Engineer: The target is a heat shock protein DnaJ domain protein from Nitratifractor, possibly just one domain of it, and the binder is a 125-residue nanobody.

Target: MDIRKALEILGLPSLVTRREIKERYRQLARRYHPDRDEGDAARMGEINRAYETLMEYVENFRFRFDEEEINRHNPQASLNDKFKM

Starting design: QVQLVETGGGLVQTGGSLRLSCKASGRTFDILNMGWFRQAPGKERDFVAKIFWGTGGTTYADSVKGRFTISRDNASNMVYLLMNNLKPEDTAVYYCAAETIESTAISGEAAYDYWGQGTQVTVSS

Structure prediction before any mutation:
């Protein structure tokens, strides 16, 4: 599934955490699961695939932990100022 | 509400191959992904591989990438782990696990709601 479509189906903005994705998914599942009053198996299946699409992206995403990225994240990067080795 | 049963464990020589199977039953509509974990004696349980139930997307631990293949058959509610080029360090109890819509944990092993009994894989030199 296209990531843009997955975000639209879940009603998520483009900048989200893993926690936010799961919390929105659980909210939708509580509402649309076939066992609920508003339940809809087709809608719930679409919500499931959207969630899986985003989680596959998140779980295979490669974070950069090289020196440049570490230093950018740590303004107290005294190690950079002390590369005396 | 989901039951998982592993089969296919056994004794195999270094360099050999083995295929594990996991049959899911019960409320299988609720399954989001299925995974394999393993636990060697005296060690913590480690992630091996997972497959997303609807999309078929996969994720592997670095230690098994290129040697192990996870696959699924949704019609029979089966998940498989094909293990090639086995090494003594692959010796462990292997567990099938499912994350369902009931899961509340954000990520990791804690997100898996249902677990099989485990199957022993022993790789001899």
């Amino acid at each position: 599934m296209d990531i843009r479509k997955a975000l639209e189906i879940l009603g998520l903005p483009s900048l989200v955490t893993r926690r936010e994705i799961k919390e929105r998914y659980r909210q939708l599942a509580r509402r649309y699961h076939p066992d609920r009053d508003e339940g809809d198996a087709a809608r719930m299946g679409e919500i499931n695939r959207a969630y899986e699409t985003l989680m596959e992206y998140v779980e295979n995403f490669r974070f950069r932990f090289d020196e440049e990225e570490i230093n950018r994240h740590n303004p107290q990067a005294s190690l950079n100022d002390k590369f005396k080795m | 509400q989901v039951q998982l049963v592993e089969t296919g464990g056994g004794l195999v020589q270094t360099g050999g191959s083995l295929r594990l199977s996991c049959k899911a039953s019960g409320r299988t509509f609720d399954i989001l992904n299925m995974g394999w974990f393993r636990q060697a004696p005296g060690k913590e349980r480690d992630f091996v591989a997972k497959i997303f139930w609807g999309t078929g997307g996969t994720t592997y631990a670095d230690s098994v990438k290129g040697r192990f293949t996870i696959s699924r058959d949704n019609a029979s509610n089966m998940v498989y782990l094909l293990m090639n080029n086995l090494k003594p360090e692959d010796t462990a109890v292997y567990y099938c696990a499912a994350e369902t819509i009931e899961s509340t944990a954000i990520s990791g092993e804690a997100a898996y709601d249902y677990w099989g009994q485990g199957t022993q894989v022993t790789v001899s030199s």

How does the nanobody sit?

Analyst: It uses all three CDRs. Numbering sequentially along each chain, CDR1 meets the target's H33–P34–D35 loop and the helical residues Y25, M44, N48 and Y51. CDR2 lies along an acidic helix face carrying E52, E56 and E59, while CDR3 reaches Y25, H33 and a basic patch of R18, R19 and K22. Every structure and outcome here comes from computational prediction, not from measurement.

Engineer: What does I106E in CDR3 do?

Analyst: Predicted affinity falls. I106 rests against the target's R18 and R19, and the variant has no reliable placement. Glutamate looks complementary to arginine, but this spot probably favors nonpolar contact with the arginines' carbon stems.

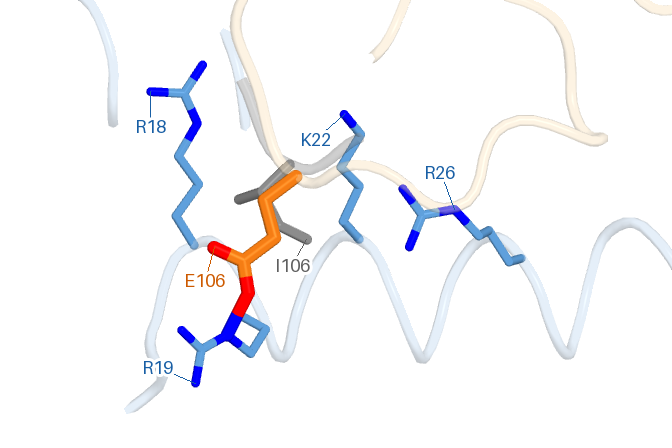
I106E near target R18, R19 and K22, with the old side chain gray, the new one orange and target residues blue. These views use one predicted model apiece and draw its polar contacts as dashes; the text goes by what most predictions agree on, which may be fewer bonds.

Engineer: And R27Q, in CDR1?

Analyst: Predicted affinity holds about level. R27 forms a salt bridge with the target's D35, whereas glutamine finds no lasting partner. The bridge apparently adds little, so the starting design remains the current lead.

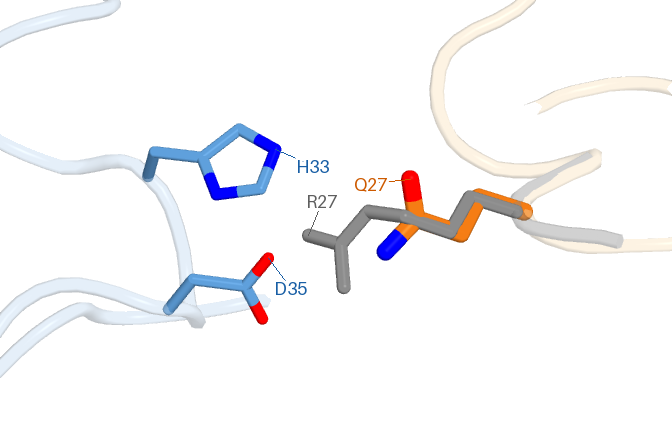
R27Q beside target H33 and D35.

Engineer: What about T104Y with A105E?

Analyst: Predicted affinity falls for this CDR3 pair. T104 only grazes the target's K22 and R26, and A105 makes a backbone hydrogen bond to K22. The variant's fit is uncertain; either larger side chain might disturb the loop.

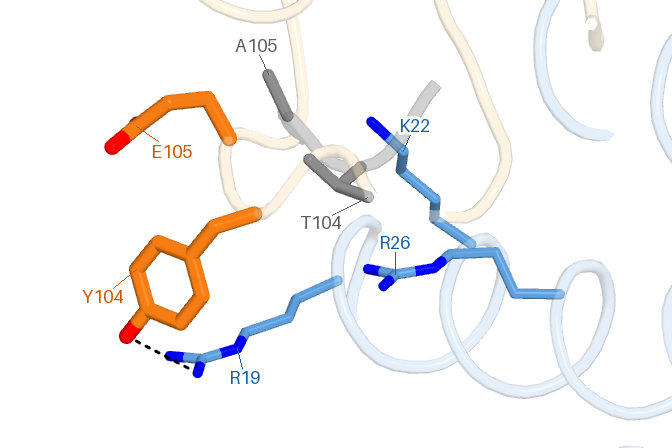
T104Y and A105E near target R19, K22 and R26.

Engineer: Suppose T55S in CDR2 accompanies T104R.

Analyst: Again predicted affinity falls, with no dependable binding geometry. T55 touches the target's E52 and shares a backbone hydrogen bond with it. Serine gives up a methyl group, while arginine at 104 brings positive charge toward the target's K22 and R26. Either could hurt.

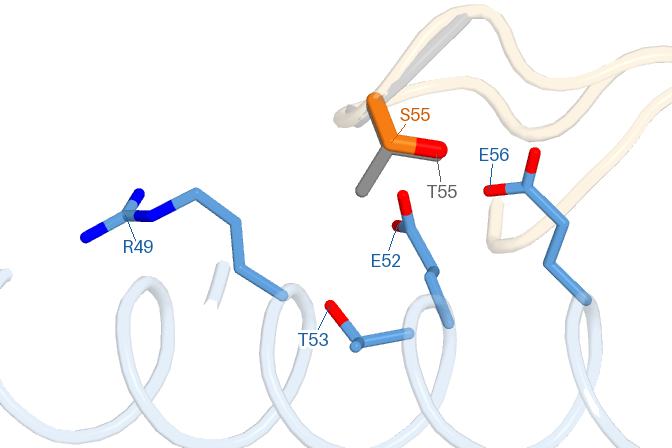
T55S laid onto the earlier pose, near target R49, E52 and E56.

Engineer: How does S103I fare in CDR3?

Analyst: Its predicted affinity falls. S103 hydrogen-bonds to the target's K22, and the variant cannot be placed with confidence. Isoleucine adds bulk and lacks a hydroxyl, so a small polar residue seems better suited.

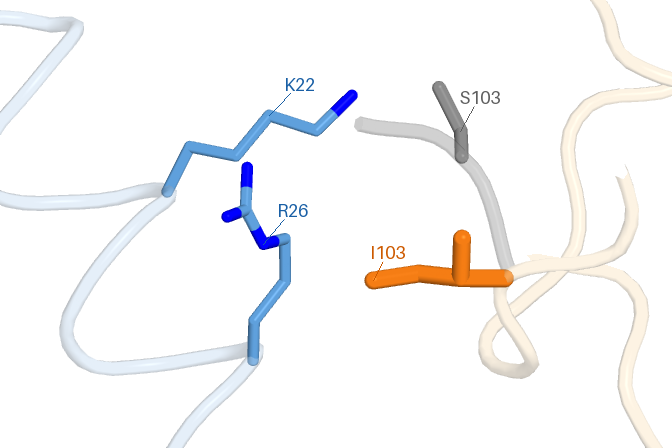
S103I overlaid on the earlier pose, with target K22 and R26.

Engineer: What happens with I101W, in the same loop?

Analyst: Predicted affinity rises, and this design becomes the current lead. Isoleucine touches the target's Y25 and H33; tryptophan keeps both and extends to A29 and R30. Its broad ring probably covers this surface better, although the binder's F29 loses contact with the target's M44.

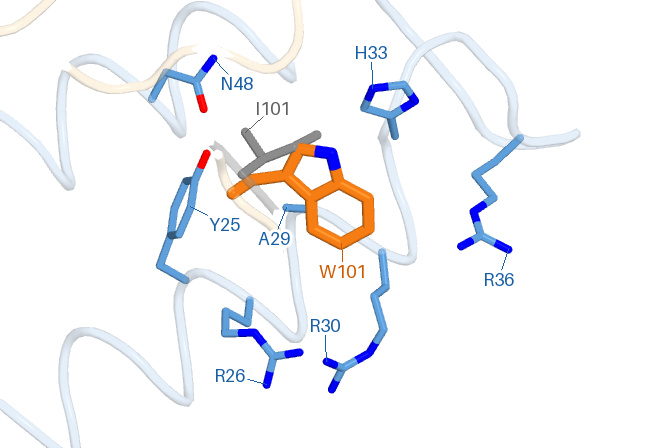
I101W among target Y25, A29, R30 and H33.

Engineer: With W101 carried forward, what does F52Q do in CDR2?

Analyst: Predicted affinity falls sharply. F52 lies across the target's E52, M55 and E56, and the glutamine design has no convincing arrangement. The ring likely supplies a nonpolar face to the methionine and glutamate stems that an amide cannot replace.

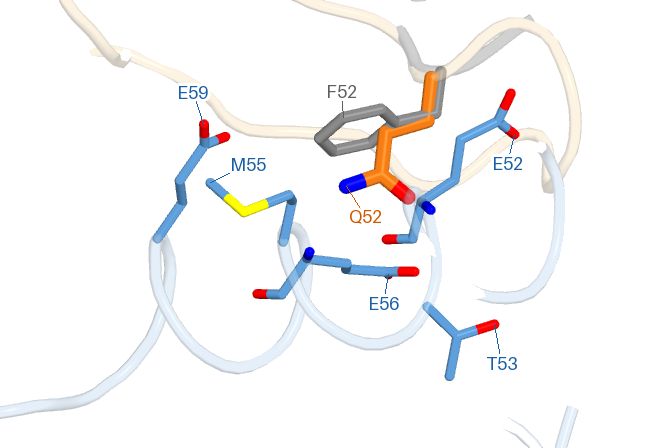
F52Q on the earlier pose, facing target E52, M55 and E56.

Engineer: And G57E in CDR2 together with S103Y?

Analyst: There is a large fall in predicted affinity, and the pose is unresolved. G57 skims the target's E56, so glutamate could be repelled. S103 hydrogen-bonds to the target's K22 and R26, where tyrosine may be too bulky. The effects cannot be separated.

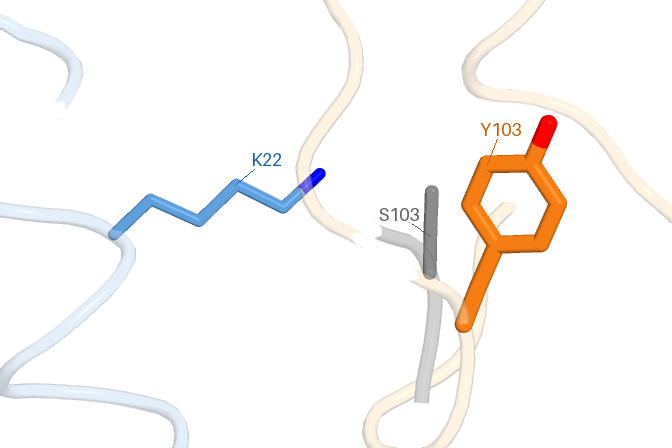
S103Y superimposed on the earlier pose, beside target K22.

Engineer: What comes of F29R in CDR1 plus W53K in CDR2?

Analyst: Predicted affinity is essentially unchanged, so neither is kept. Binder position 29 trades contact with the target's H33 for a salt bridge to D35, and position 53 only brushes the target's E52 either way. The binder's K50 also loses its packing against the target's E59. Gains and losses may cancel.

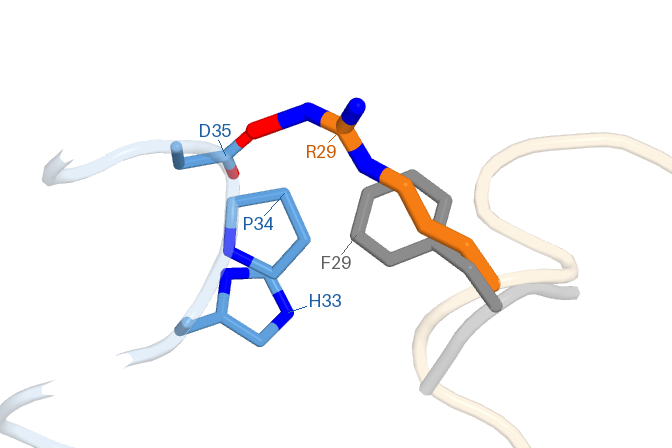
F29R beside target H33, P34 and D35.

Engineer: How about R27P?

Analyst: Predicted affinity falls steeply, with no trustworthy pose. Losing the bridge to the target's D35 hardly explains it, since glutamine loses that too. More likely, proline's constrained backbone distorts CDR1.

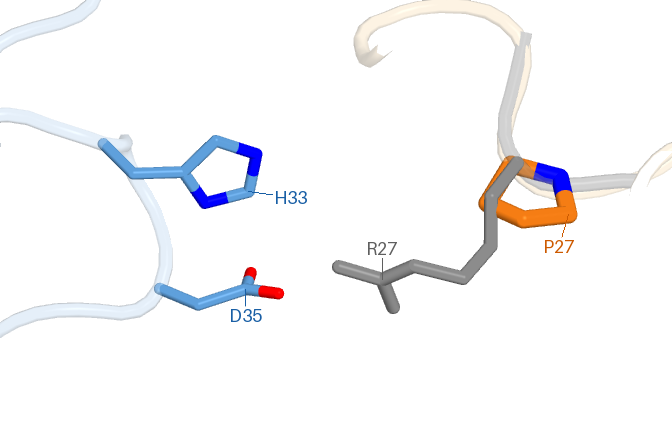
R27P placed on the earlier pose, near target H33 and D35.

Engineer: Take L32Y in CDR1 with G54E in CDR2.

Analyst: That design's predicted affinity falls a long way, and its placement is unclear. L32 nestles against the target's Y25, N48 and Y51, where tyrosine may not fit. G54 makes a backbone hydrogen bond to the target's E52, so glutamate there could set like charges together.

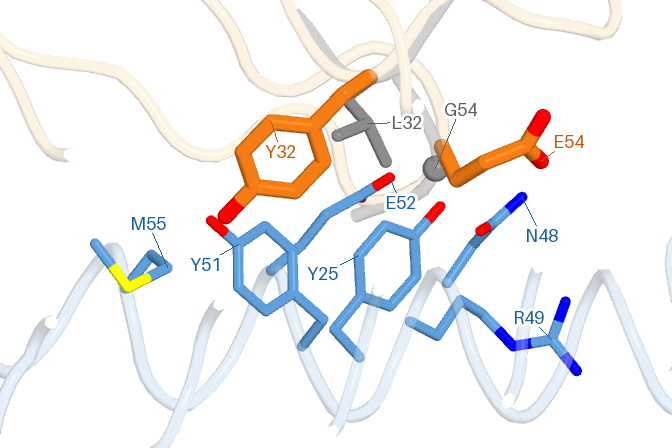
L32Y and G54E on the earlier pose, near target Y25, N48, Y51 and E52.

Engineer: What do F52H and T55N do together?

Analyst: Predicted affinity falls heavily, leaving no well-defined complex. Histidine offers the target's M55 a smaller, more polar ring than phenylalanine. Asparagine lacks the methyl branch of T55, which in the current lead touches the target's R49 and E52. Both may weaken packing.

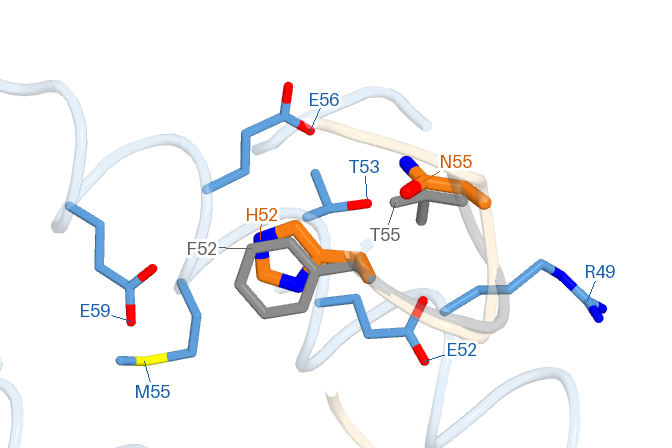
F52H and T55N overlaid on the earlier pose, along target R49, E52, M55 and E56.

Engineer: And L32I with G54A?

Analyst: Here predicted affinity rises, and both join the current lead. I32 keeps the target's Y25 and Y51 and exchanges N48 for E52. A54 retains the backbone hydrogen bond to the target's E52 and adds contact with R49. Modest nonpolar changes plausibly tighten the fit, though neither can take the credit alone.

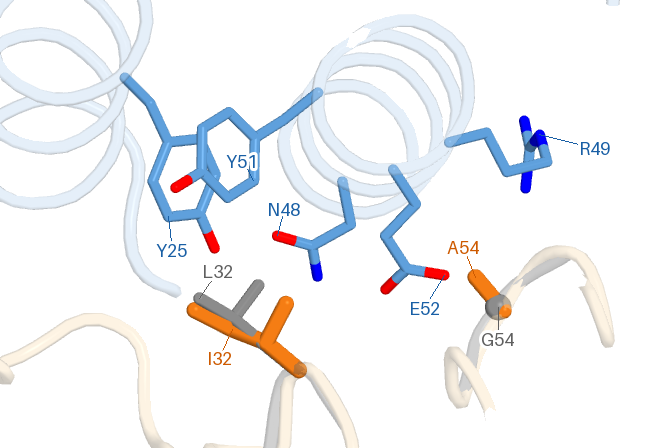
L32I and G54A among target Y25, N48, R49, Y51 and E52.

Engineer: From there, what about T55D with G57Q?

Analyst: Predicted affinity falls markedly, and the docking becomes uncertain. Aspartate puts negative charge where T55 meets the target's R49 and E52, on a mostly acidic face. Glutamine adds bulk near the target's E56 and removes glycine's flexibility. Either may be responsible.

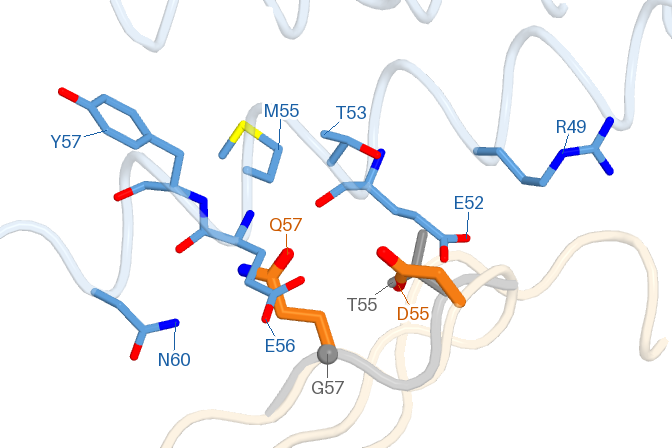
T55D and G57Q laid onto the earlier pose, near target R49, E52 and E56.

Engineer: What does I106V change?

Analyst: Predicted affinity stays about the same, and the current lead keeps isoleucine. Valine preserves the contact with the target's R18 and R19 and the backbone hydrogen bond to R18. Compared with glutamate, this suggests nonpolar character matters more than exact length.

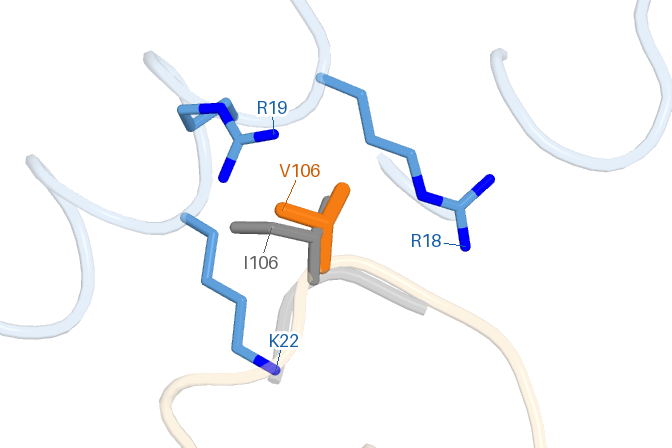
I106V against target R18 and R19.

Engineer: How does I32V do alongside T55N?

Analyst: Predicted affinity falls substantially, without a settled pose. Valine shortens the side chain meeting the target's Y25, Y51 and E52, and asparagine alters the one against R49 and E52. Every design replacing T55 fares worse, but each carries another substitution, so its importance remains an inference.

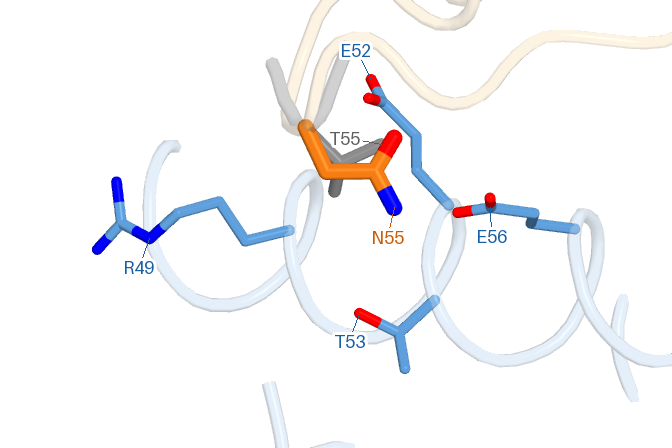
T55N superimposed on the earlier pose, near target R49 and E52.

Engineer: And T59V, in CDR2?

Analyst: Predicted affinity rises strongly, making this the current lead. Threonine hydrogen-bonds to the target's N60; valine instead leans on the target's E59. The two are similar in shape, so swapping hydroxyl for methyl probably favors contact with the glutamate's stem, though the contacts alone don't explain so large a gain.

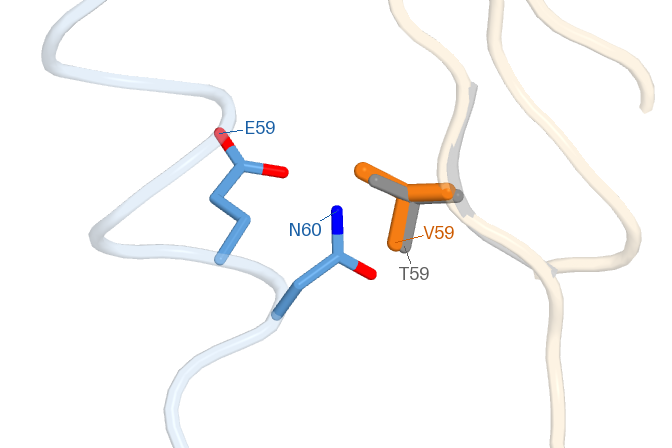
T59V beside target E59 and N60.

Engineer: What about F52R?

Analyst: Predicted affinity falls sharply, and no credible pose emerges. Arginine might seem a match for the target's E52 and E56, but F52 also covers M55. As with glutamine, losing the hydrophobic ring is the likely cost.

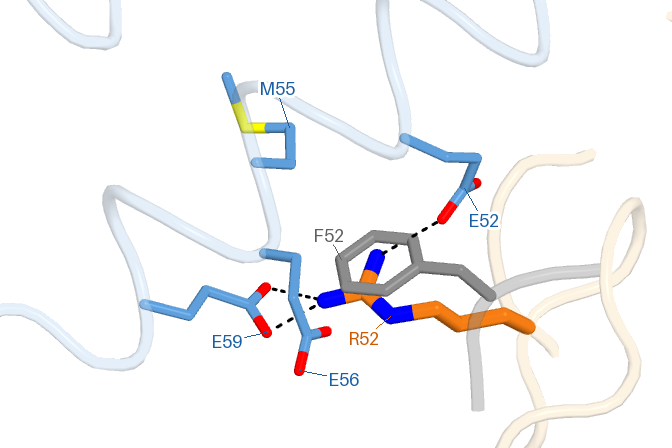
F52R facing target E52, M55, E56 and E59.

Engineer: Which design comes out best overall?

Analyst: The one carrying L32I, G54A, T59V and I101W. Its predicted affinity is far above the starting design's, and its interface is modelled with confidence.

Final design: QVQLVETGGGLVQTGGSLRLSCKASGRTFDIINMGWFRQAPGKERDFVAKIFWATGGTVYADSVKGRFTISRDNASNMVYLLMNNLKPEDTAVYYCAAETWESTAISGEAAYDYWGQGTQVTVSS

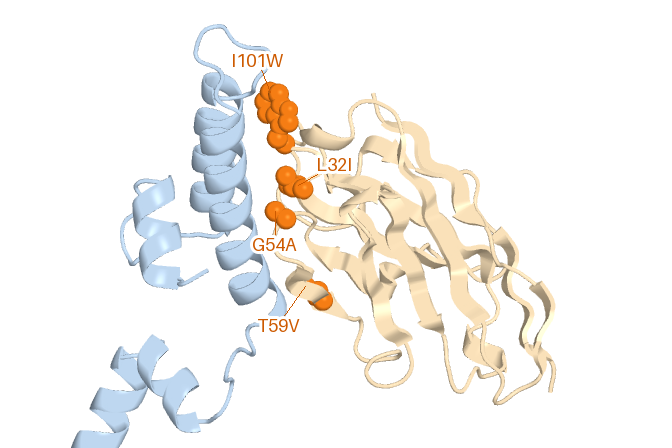
The final complex, with the target pale blue, the binder pale orange and side chains that differ from the start as orange spheres.

Engineer: So what does this target want from a binder?

Analyst: The predictions favor nonpolar contact, even beside charged residues. That means tryptophan at binder position 101 against the target's Y25, A29, R30 and H33; phenylalanine at 52 over the target's E52, M55 and E56; valine at 59 against the target's E59; and isoleucine or valine at 106 against R18 and R19. Isoleucine at 32 and alanine at 54 are favored as a pair, facing the target's Y25, Y51 and R49.

They also favor keeping the binder's S103 for hydrogen bonding to the target's K22 and, less certainly, T55 against the target's E52. The salt bridge from binder position 27 looks dispensable, but proline there is disfavored. So are bulky residues at 103, and trading the hydrophobic side chains at 52 or 106 for charged ones simply because an opposite charge lies nearby.